# Designing a nanobody against a YbaB/EbfC family protein

The starting design is a nanobody (VHH) set against a YbaB/EbfC family DNA-binding protein from Streptosporangiaceae.

Target: MTTPPPTGDPELDRALAEMAAQTAKFEEVSRLLQETRGRGESAGGQVAVEITPQGSLAALHIDPRAMRLGSKALTEAIVEAYRLAEEDVTGRSFDIARTVTET

Starting nanobody: QVQLVETGGGSVQAGDSLTLSCAASERTDSILLMGWYRQVPGKEREPVAALNWRSGVANYADSVEGRFTISRDNAKNTMYLRMSSLKPEDTAVYYCAAFVDVGGEAVLVYWGQGTQVTVSS

Backbone model:
């Protein structure tokens, strides 16, 4: 959001600038929250998951050695890594919002 | 959009328990998580506890872990904070917050008006 053009009325211009500054703060926090990723690892680091705040899978890494686990154990490792990523993104998002001064 | 109503604050003695409630209004977007923050005058708001709304995963500040429990009502958009073994340093205004997904492209934070918790020694 850009700063509105001056109106020539000093008091009105000051109020509009204050509104713009508050909007910019909220937009920055929203941007930081949307950029946040949660990470979780399992199987000794052989499986790693990254997720968005919405829970979408942003990345999945499977070390070739993890293929020895077999499909059932590998599946369980992926689910475990995902759950850890959920905890991580929740905590990170929660910390980011502490910087908001909104009332 | 989302309106949050906190209840349950009050004055208690050290060692007592207190339960806060936060009800979220009906809305058009999805809640991702809800949580409690607290603020002592002259200090920044600090995180207390959060609950991932879909998974039920909880996250706690170190200072309250083991003493506070965050939970939700399965039938309603209501979050609770059960505070046990309260200490004078838990005295603060407690705010609930909701993190809302907007079309998968933005996360917005909505705040309640706050409820006072006072713990006397």
């Amino acid at each position: 959001m850009t700063t509105p053009p001056p109106t020539g009325d000093p008091e009105l211009d000051r109020a509009l600038a204050e509104m713009a500054a508050q909007t910019a703060k909220f937009e920055e926090v929203s941007r930081l929250l949307q950029e946040t990723r949660g990470r979780g690892e399992s199987a000794g680091g052989q499986v790693a998951v990254e997720i968005t705040p919405q829970g979408s899978l942003a990345a999945l890494h499977i070390d070739p050695r993890a293929m020895r686990l077999g499909s059932k154990a590998l599946t369980e490792a992926i689910v475990e890594a995902y759950r850890l990523a959920e905890e991580d993104v929740t905590g990170r998002s929660f910390d980011i919002a502490r910087t908001v001064t909104e009332t | 959009q989302v309106q949050l109503v906190e209840t349950g604050g009050g004055s208690v003695q050290a060692g007592d328990s207190l339960t806060l409630s936060c009800a979220a209004s009906e809305r058009t977007d999805s809640i991702l998580l809800m949580g409690w923050y607290r603020q002592v005058p002259g200090k920044e708001r600090e995180p207390v506890a959060a609950l991932n709304w879909r998974s039920g995963v909880a996250n706690y500040a170190d200072s309250v872990e083991g003493r506070f429990t965050i939970s939700r009502d399965n039938a309603k958009n209501t979050m609770y904070l059960r505070m046990s073994s309260l200490k004078p340093e838990d005295t603060a205004v407690y705010y609930c917050a909701a993190f809302v997904d907007v079309g998968g492209e933005a996360v917005l934070v909505y705040w309640g008006q706050g409820t006072q918790v006072t713990v006397s020694s």

Numbering runs sequentially along each chain, without an antibody scheme. All structures and outcomes are computed: a modelled interface's score, not an experiment, decides each round.

The nanobody lies across two target helices and a loop. Its Tyr37, Pro47 and Ala50 gather around target Phe94, while its CDR2 meets target Glu86, Glu87 and Thr90. CDR3 reaches the other helix, at target Ser30, Leu33 and Gln34. The target's Pro53–Gln54 loop meets binder Leu32 and Asp101.

Each round makes one replacement in the working design, the best so far.

## Round 1

What does Ala106→Tyr do in the binder's CDR3?

Prediction: The replacement is inferior by the score. Alanine only grazes target Ser30, Gln34 and Gln54, and tyrosine brushes just the first two. The ring apparently adds bulk without finding a surface to rest on. Ala106 stays.

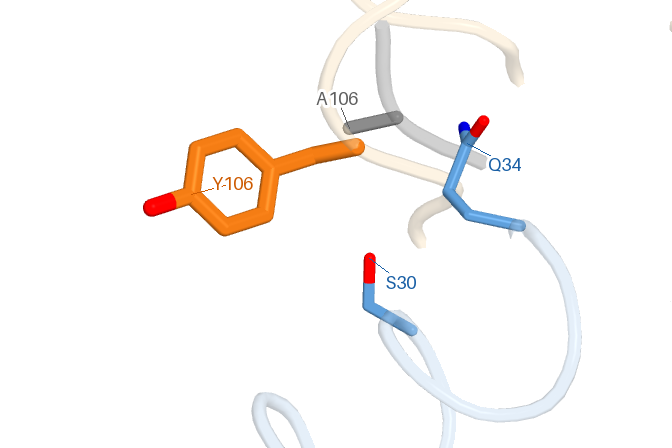
Ala106→Tyr beside target Ser30 and Gln34, with the old side chain gray, the new one orange and target residues blue. The close-ups each come from a single predicted structure, whose polar contacts are dashed; the discussion ignores those that don't recur across predictions.

## Round 2

How does Val107→Ile, also in CDR3, fare?

Prediction: The calculation favors it. Isoleucine keeps valine's backbone hydrogen bond to target Ser30 and its packing on target Leu33, and also reaches target Gln34 and Pro53. The extra carbon probably fills space between helix and loop. Elsewhere, binder Leu33 and Phe99 settle against target Phe94, and binder Asn59 against target Gly91. Ile107 joins the working design.

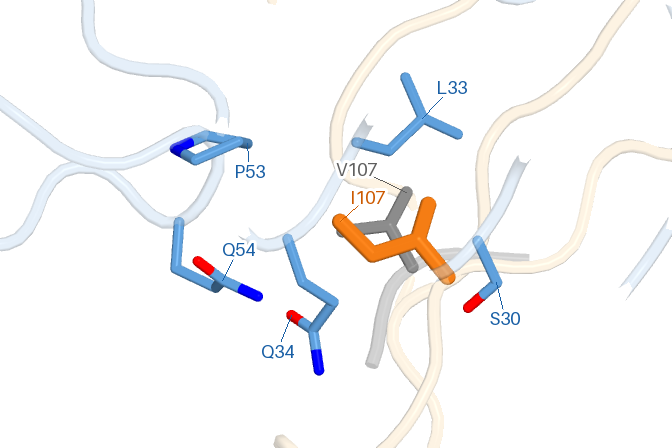
Val107→Ile among target Ser30, Leu33, Gln34, Pro53 and Gln54.

## Round 3

What follows from Gly104→Lys in CDR3?

Prediction: Predicted affinity falls sharply. Glycine's backbone hydrogen-bonds to target Gln34, whereas lysine holds no lasting contact. The bond from binder Asp101 to target Gln54 also disappears, as does some packing on target Phe94. The loop may need a backbone shape that glycine adopts more easily than other residues. Gly104 stays.

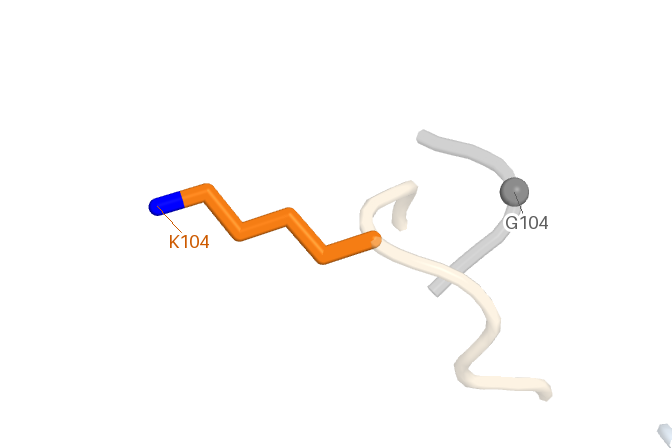
Gly104→Lys, with the old binder laid onto the new pose and no target residue near enough to draw.

## Round 4

And what of Gly104→Pro at the same position?

Prediction: The predicted effect is strongly negative. Proline likewise loses the bond to target Gln34, and binder Asp101 again lets go of target Gln54. A long, charged side chain and a rigid ring do similar damage, which suggests that glycine's small size or backbone freedom matters here. Glycine is retained.

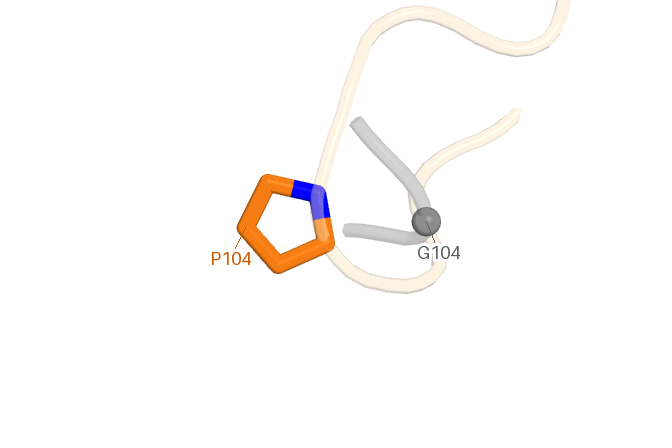
Gly104→Pro, with no target residue close enough to show.

## Round 5

What happens with Ala58→Asn in CDR2?

Prediction: The score is essentially unchanged. Alanine makes only glancing contact with target Glu87, and asparagine finds no steady partner. This position seems to contribute little to the interface, and the working design keeps Ala58.

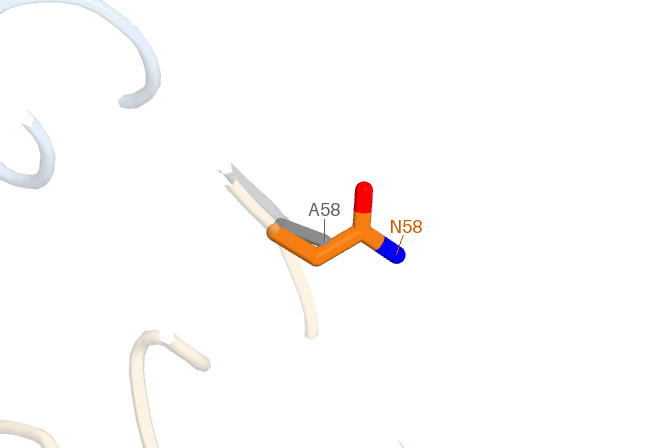
Ala58→Asn, with no target residue within drawing range.

## Round 6

How does the neighboring replacement Asn59→Ser compare?

Prediction: It is disfavored by the calculation. Asparagine rests against target Gly91, which the shorter serine scarcely reaches. Binder Leu33 and Phe99 also lose their packing on target Phe94. Asparagine's length may help seat this face of the nanobody on the helix, and Asn59 remains.

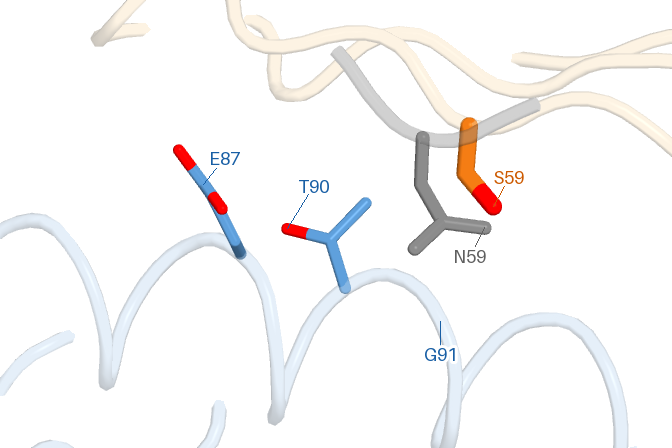
Ala­nine aside, Asn59→Ser is shown near target Glu87, Thr90 and Gly91.

## Round 7

What is the effect of Phe99→Met in CDR3?

Prediction: Predicted affinity falls. Phenylalanine spans both target helices, touching Leu33 on one and Ser93, Phe94 and Ala97 on the other. Methionine keeps only target Leu33 and Ser93. Though also hydrophobic, its thin, flexible chain seems unable to cover the patch as a broad ring does. Phe99 stays.

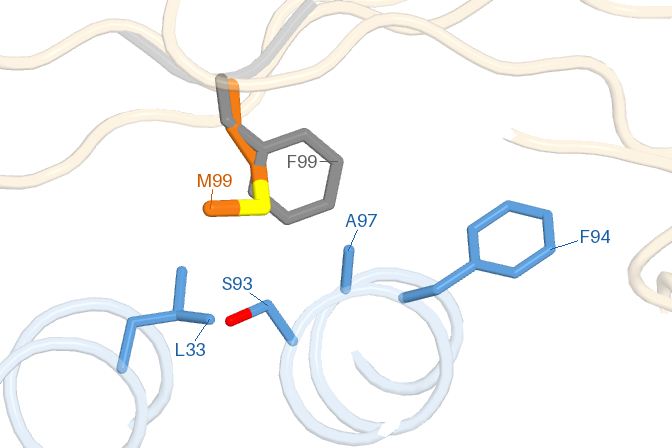
Phe99→Met with target Leu33, Ser93, Phe94 and Ala97.

## Round 8

Where does Leu32→Phe, in CDR1, leave the design?

Prediction: The result is superior by the score. Both side chains pack on target Pro53 and Gln54, so a new partner is not the explanation, though a flat ring may fit the proline better.

The surroundings shift too. Binder Ser55 gains a hydrogen bond to target Glu86, Ile107 reaches target Gln54, and Asn59 moves from target Gly91 to Thr90, while some other packing is lost. The gain could owe something to this rearrangement. Phe32 is carried forward.

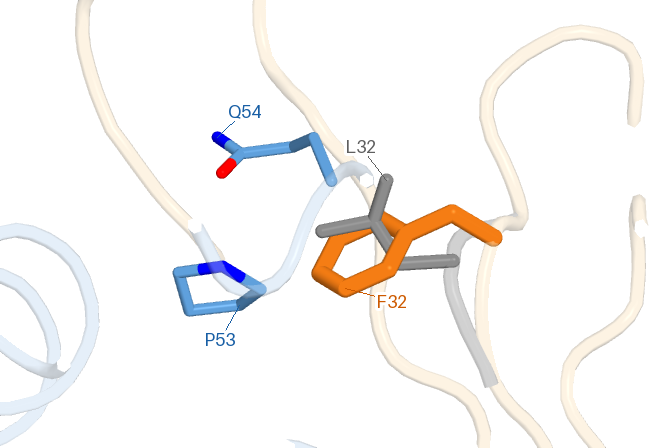
Leu32→Phe against target Pro53 and Gln54.

## Round 9

What does Asn52→Arg do in CDR2?

Prediction: Predicted affinity rises. In the working design, asparagine now only skims target Glu86 and Thr90. Arginine packs along Glu86 and forms a salt bridge with it, while hydrogen-bonding to Thr90 and the backbone of target Pro53. Its length and positive, multi-donor tip plausibly let it tie the acidic helix surface to the loop. Binder Arg45 also gains a backbone hydrogen bond to target Arg98. Arg52 enters the working design.

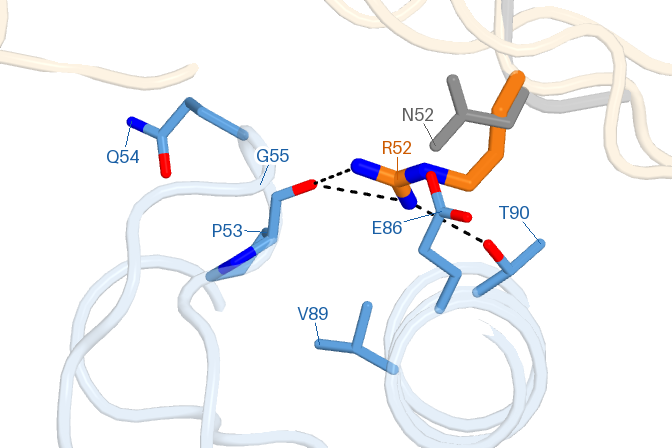
Asn52→Arg amid target Pro53, Gln54, Gly55, Glu86, Val89 and Thr90.

## Round 10

How does Leu33→Gly in the binder's CDR1 turn out?

Prediction: The predicted effect is negative. Leucine packs on target Thr90 and Phe94, and glycine, lacking a side chain, holds neither. Binder Val57 picks up target Glu87, but that apparently cannot offset the missing hydrophobic cover. The binder keeps Leu33.

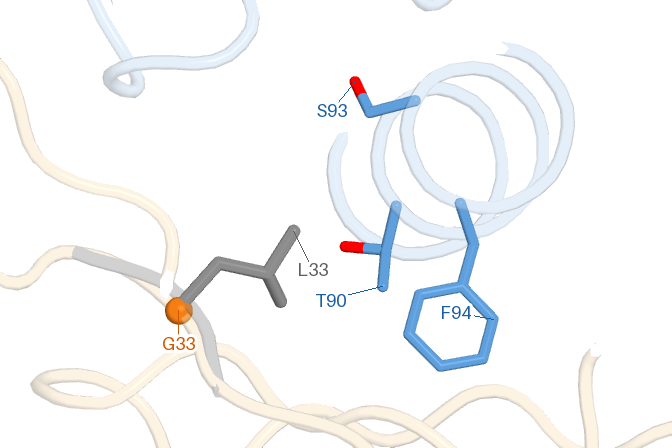
Binder Leu33→Gly near target Thr90, Ser93 and Phe94.

## Round 11

What comes of Phe99→Trp in CDR3?

Prediction: The calculation has no clear preference. Tryptophan covers the same target residues as phenylalanine: Leu33, Ser93, Phe94 and Ala97. Binder Asn59, meanwhile, loses its hydrogen bond to the target's Glu87 backbone and its packing on Thr90. Taken with methionine, this suggests that an aromatic ring suits the patch but a larger one adds nothing overall. Phe99 stays.

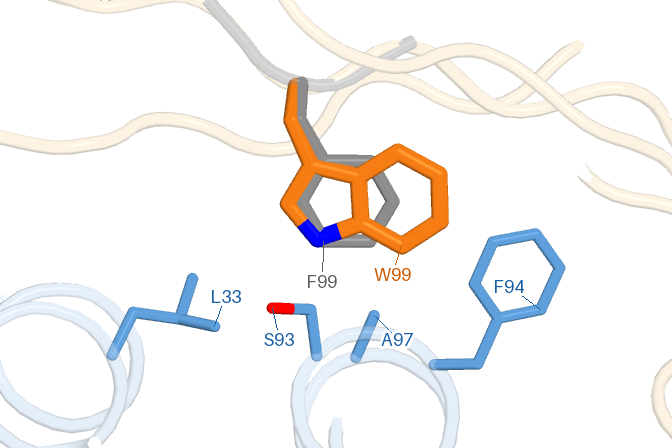
Phe99→Trp with target Leu33, Ser93, Phe94 and Ala97.

## Round 12

How does Val57→Ile fare in CDR2?

Prediction: Predicted affinity holds about level. Valine now packs on target Glu86, and isoleucine adds target Arg83. An extra carbon beside these charged, flexible side chains may bury too little nonpolar surface to matter. Val57 is kept.

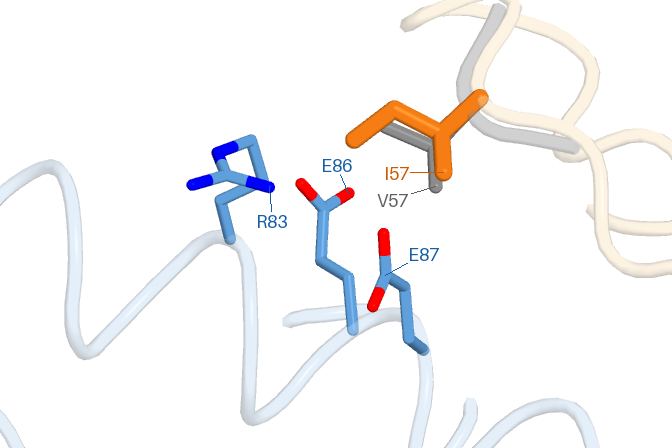
Val57→Ile beside target Arg83, Glu86 and Glu87.

## Round 13

What follows from Gly35→Ser in CDR1?

Prediction: The calculation disfavors it. Glycine lightly touches target Phe94, while serine makes no stable contact. Binder Leu33 loses its packing on Phe94, binder Arg45 loses its bond to target Arg98, and binder Glu44 comes close to the like-charged target Glu102. Even a small side chain here may disturb how Phe94 is seated. Gly35 remains.

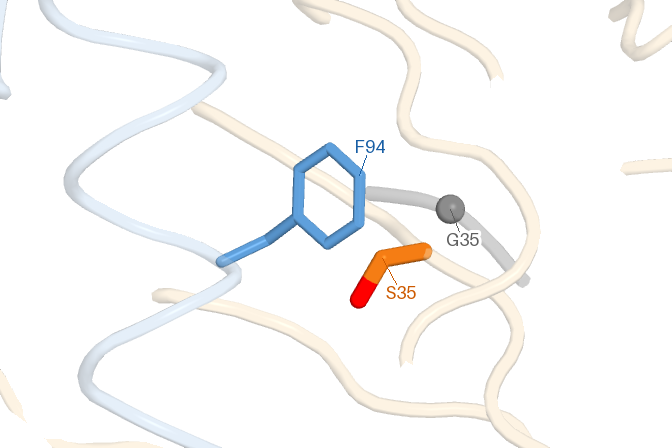
Gly35→Ser near target Phe94.

## Round 14

What does Leu33→Phe do in the binder's CDR1?

Prediction: The predicted effect is roughly neutral. Phenylalanine keeps target Thr90 and Phe94 and adds Pro53 and Ser93. Binder Arg52 trades its hydrogen bond to target Thr90 for one to the Gln54 backbone, while binder Ser55 and Asn59 lose theirs to target Glu86 and Glu87. Broader packing may be cancelled by these polar losses. Leucine stays.

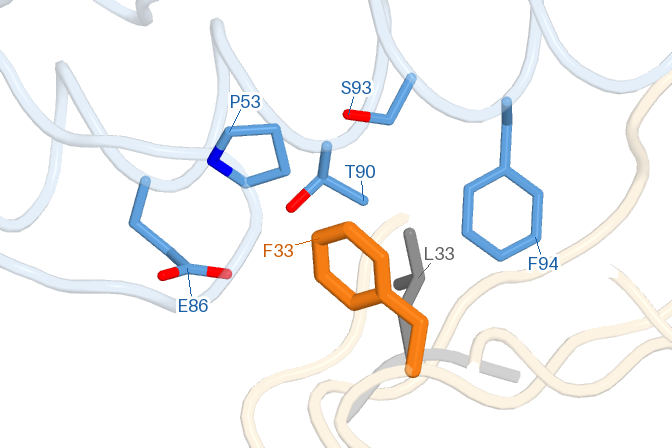
Binder Leu33→Phe among target Pro53, Glu86, Thr90, Ser93 and Phe94.

## Round 15

How does Asp101→Pro in CDR3 compare?

Prediction: This design is inferior by the score. Aspartate packs on target Gln54 and hydrogen-bonds to it, whereas proline has no polar side chain and hardly reaches it. Binder Ile107 loses target Gln34 and Gln54, and binder Glu105 exchanges a backbone hydrogen bond to Gln34 for packing alone. Proline probably both removes an anchor and reshapes the loop. Asp101 is retained.

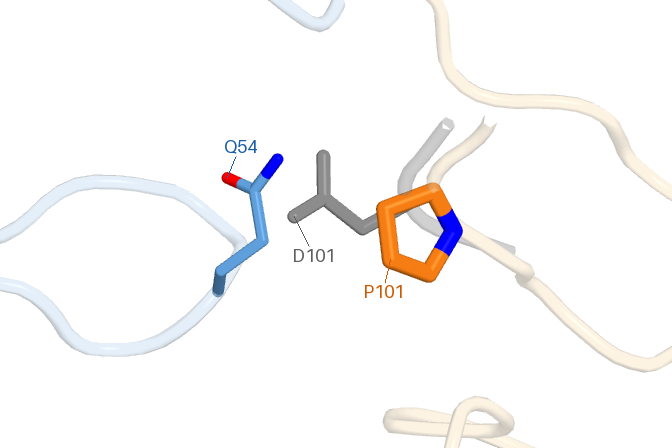
Asp101→Pro beside target Gln54.

## Round 16

What happens with Glu105→Ser in CDR3?

Prediction: The score barely moves. Both residues hydrogen-bond to target Gln34 through their own backbone, which likely explains why side-chain length and charge matter little here. The working design keeps Glu105.

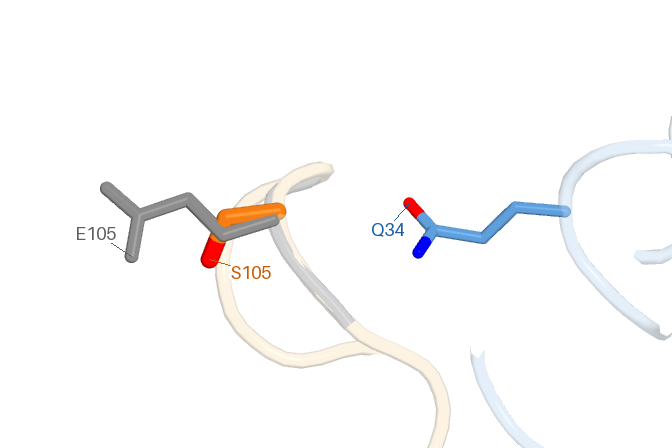
Glu105→Ser beside target Gln34.

## The final design

The best design combines Val107→Ile, Leu32→Phe and Asn52→Arg. It is far superior to the start by the score, and its interface is modelled with confidence.

Final nanobody: QVQLVETGGGSVQAGDSLTLSCAASERTDSIFLMGWYRQVPGKEREPVAALRWRSGVANYADSVEGRFTISRDNAKNTMYLRMSSLKPEDTAVYYCAAFVDVGGEAILVYWGQGTQVTVSS

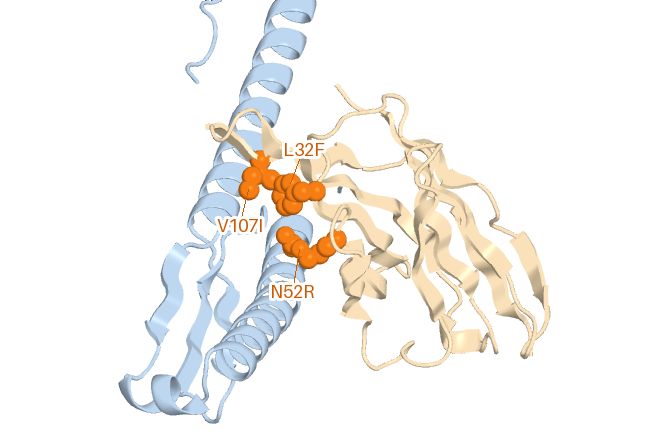
The final complex, with the target pale blue, the binder pale orange and side chains that differ from the start as orange spheres.

## What does this target want from a binder?

The predictions favor hydrophobic cover around target Phe94: an aromatic ring at binder position 99 and leucine or phenylalanine at 33. Binder Tyr37, Pro47 and Ala50 complete this patch, though they were never varied.

At the target's Pro53–Gln54 loop, they favor binder Phe32, Ile107 bridging to the neighboring helix, and Asp101 as a hydrogen-bonding partner. Near target Glu86 and Thr90, they favor the long, positive Arg52, with Asn59 alongside.

The calculations weigh against replacing binder Gly35 or especially Gly104, putting tyrosine at 106 or proline at 101, and shrinking the side chains at 33, 59 or 99. The replacements tried at 57, 58 and 105 make little predicted difference.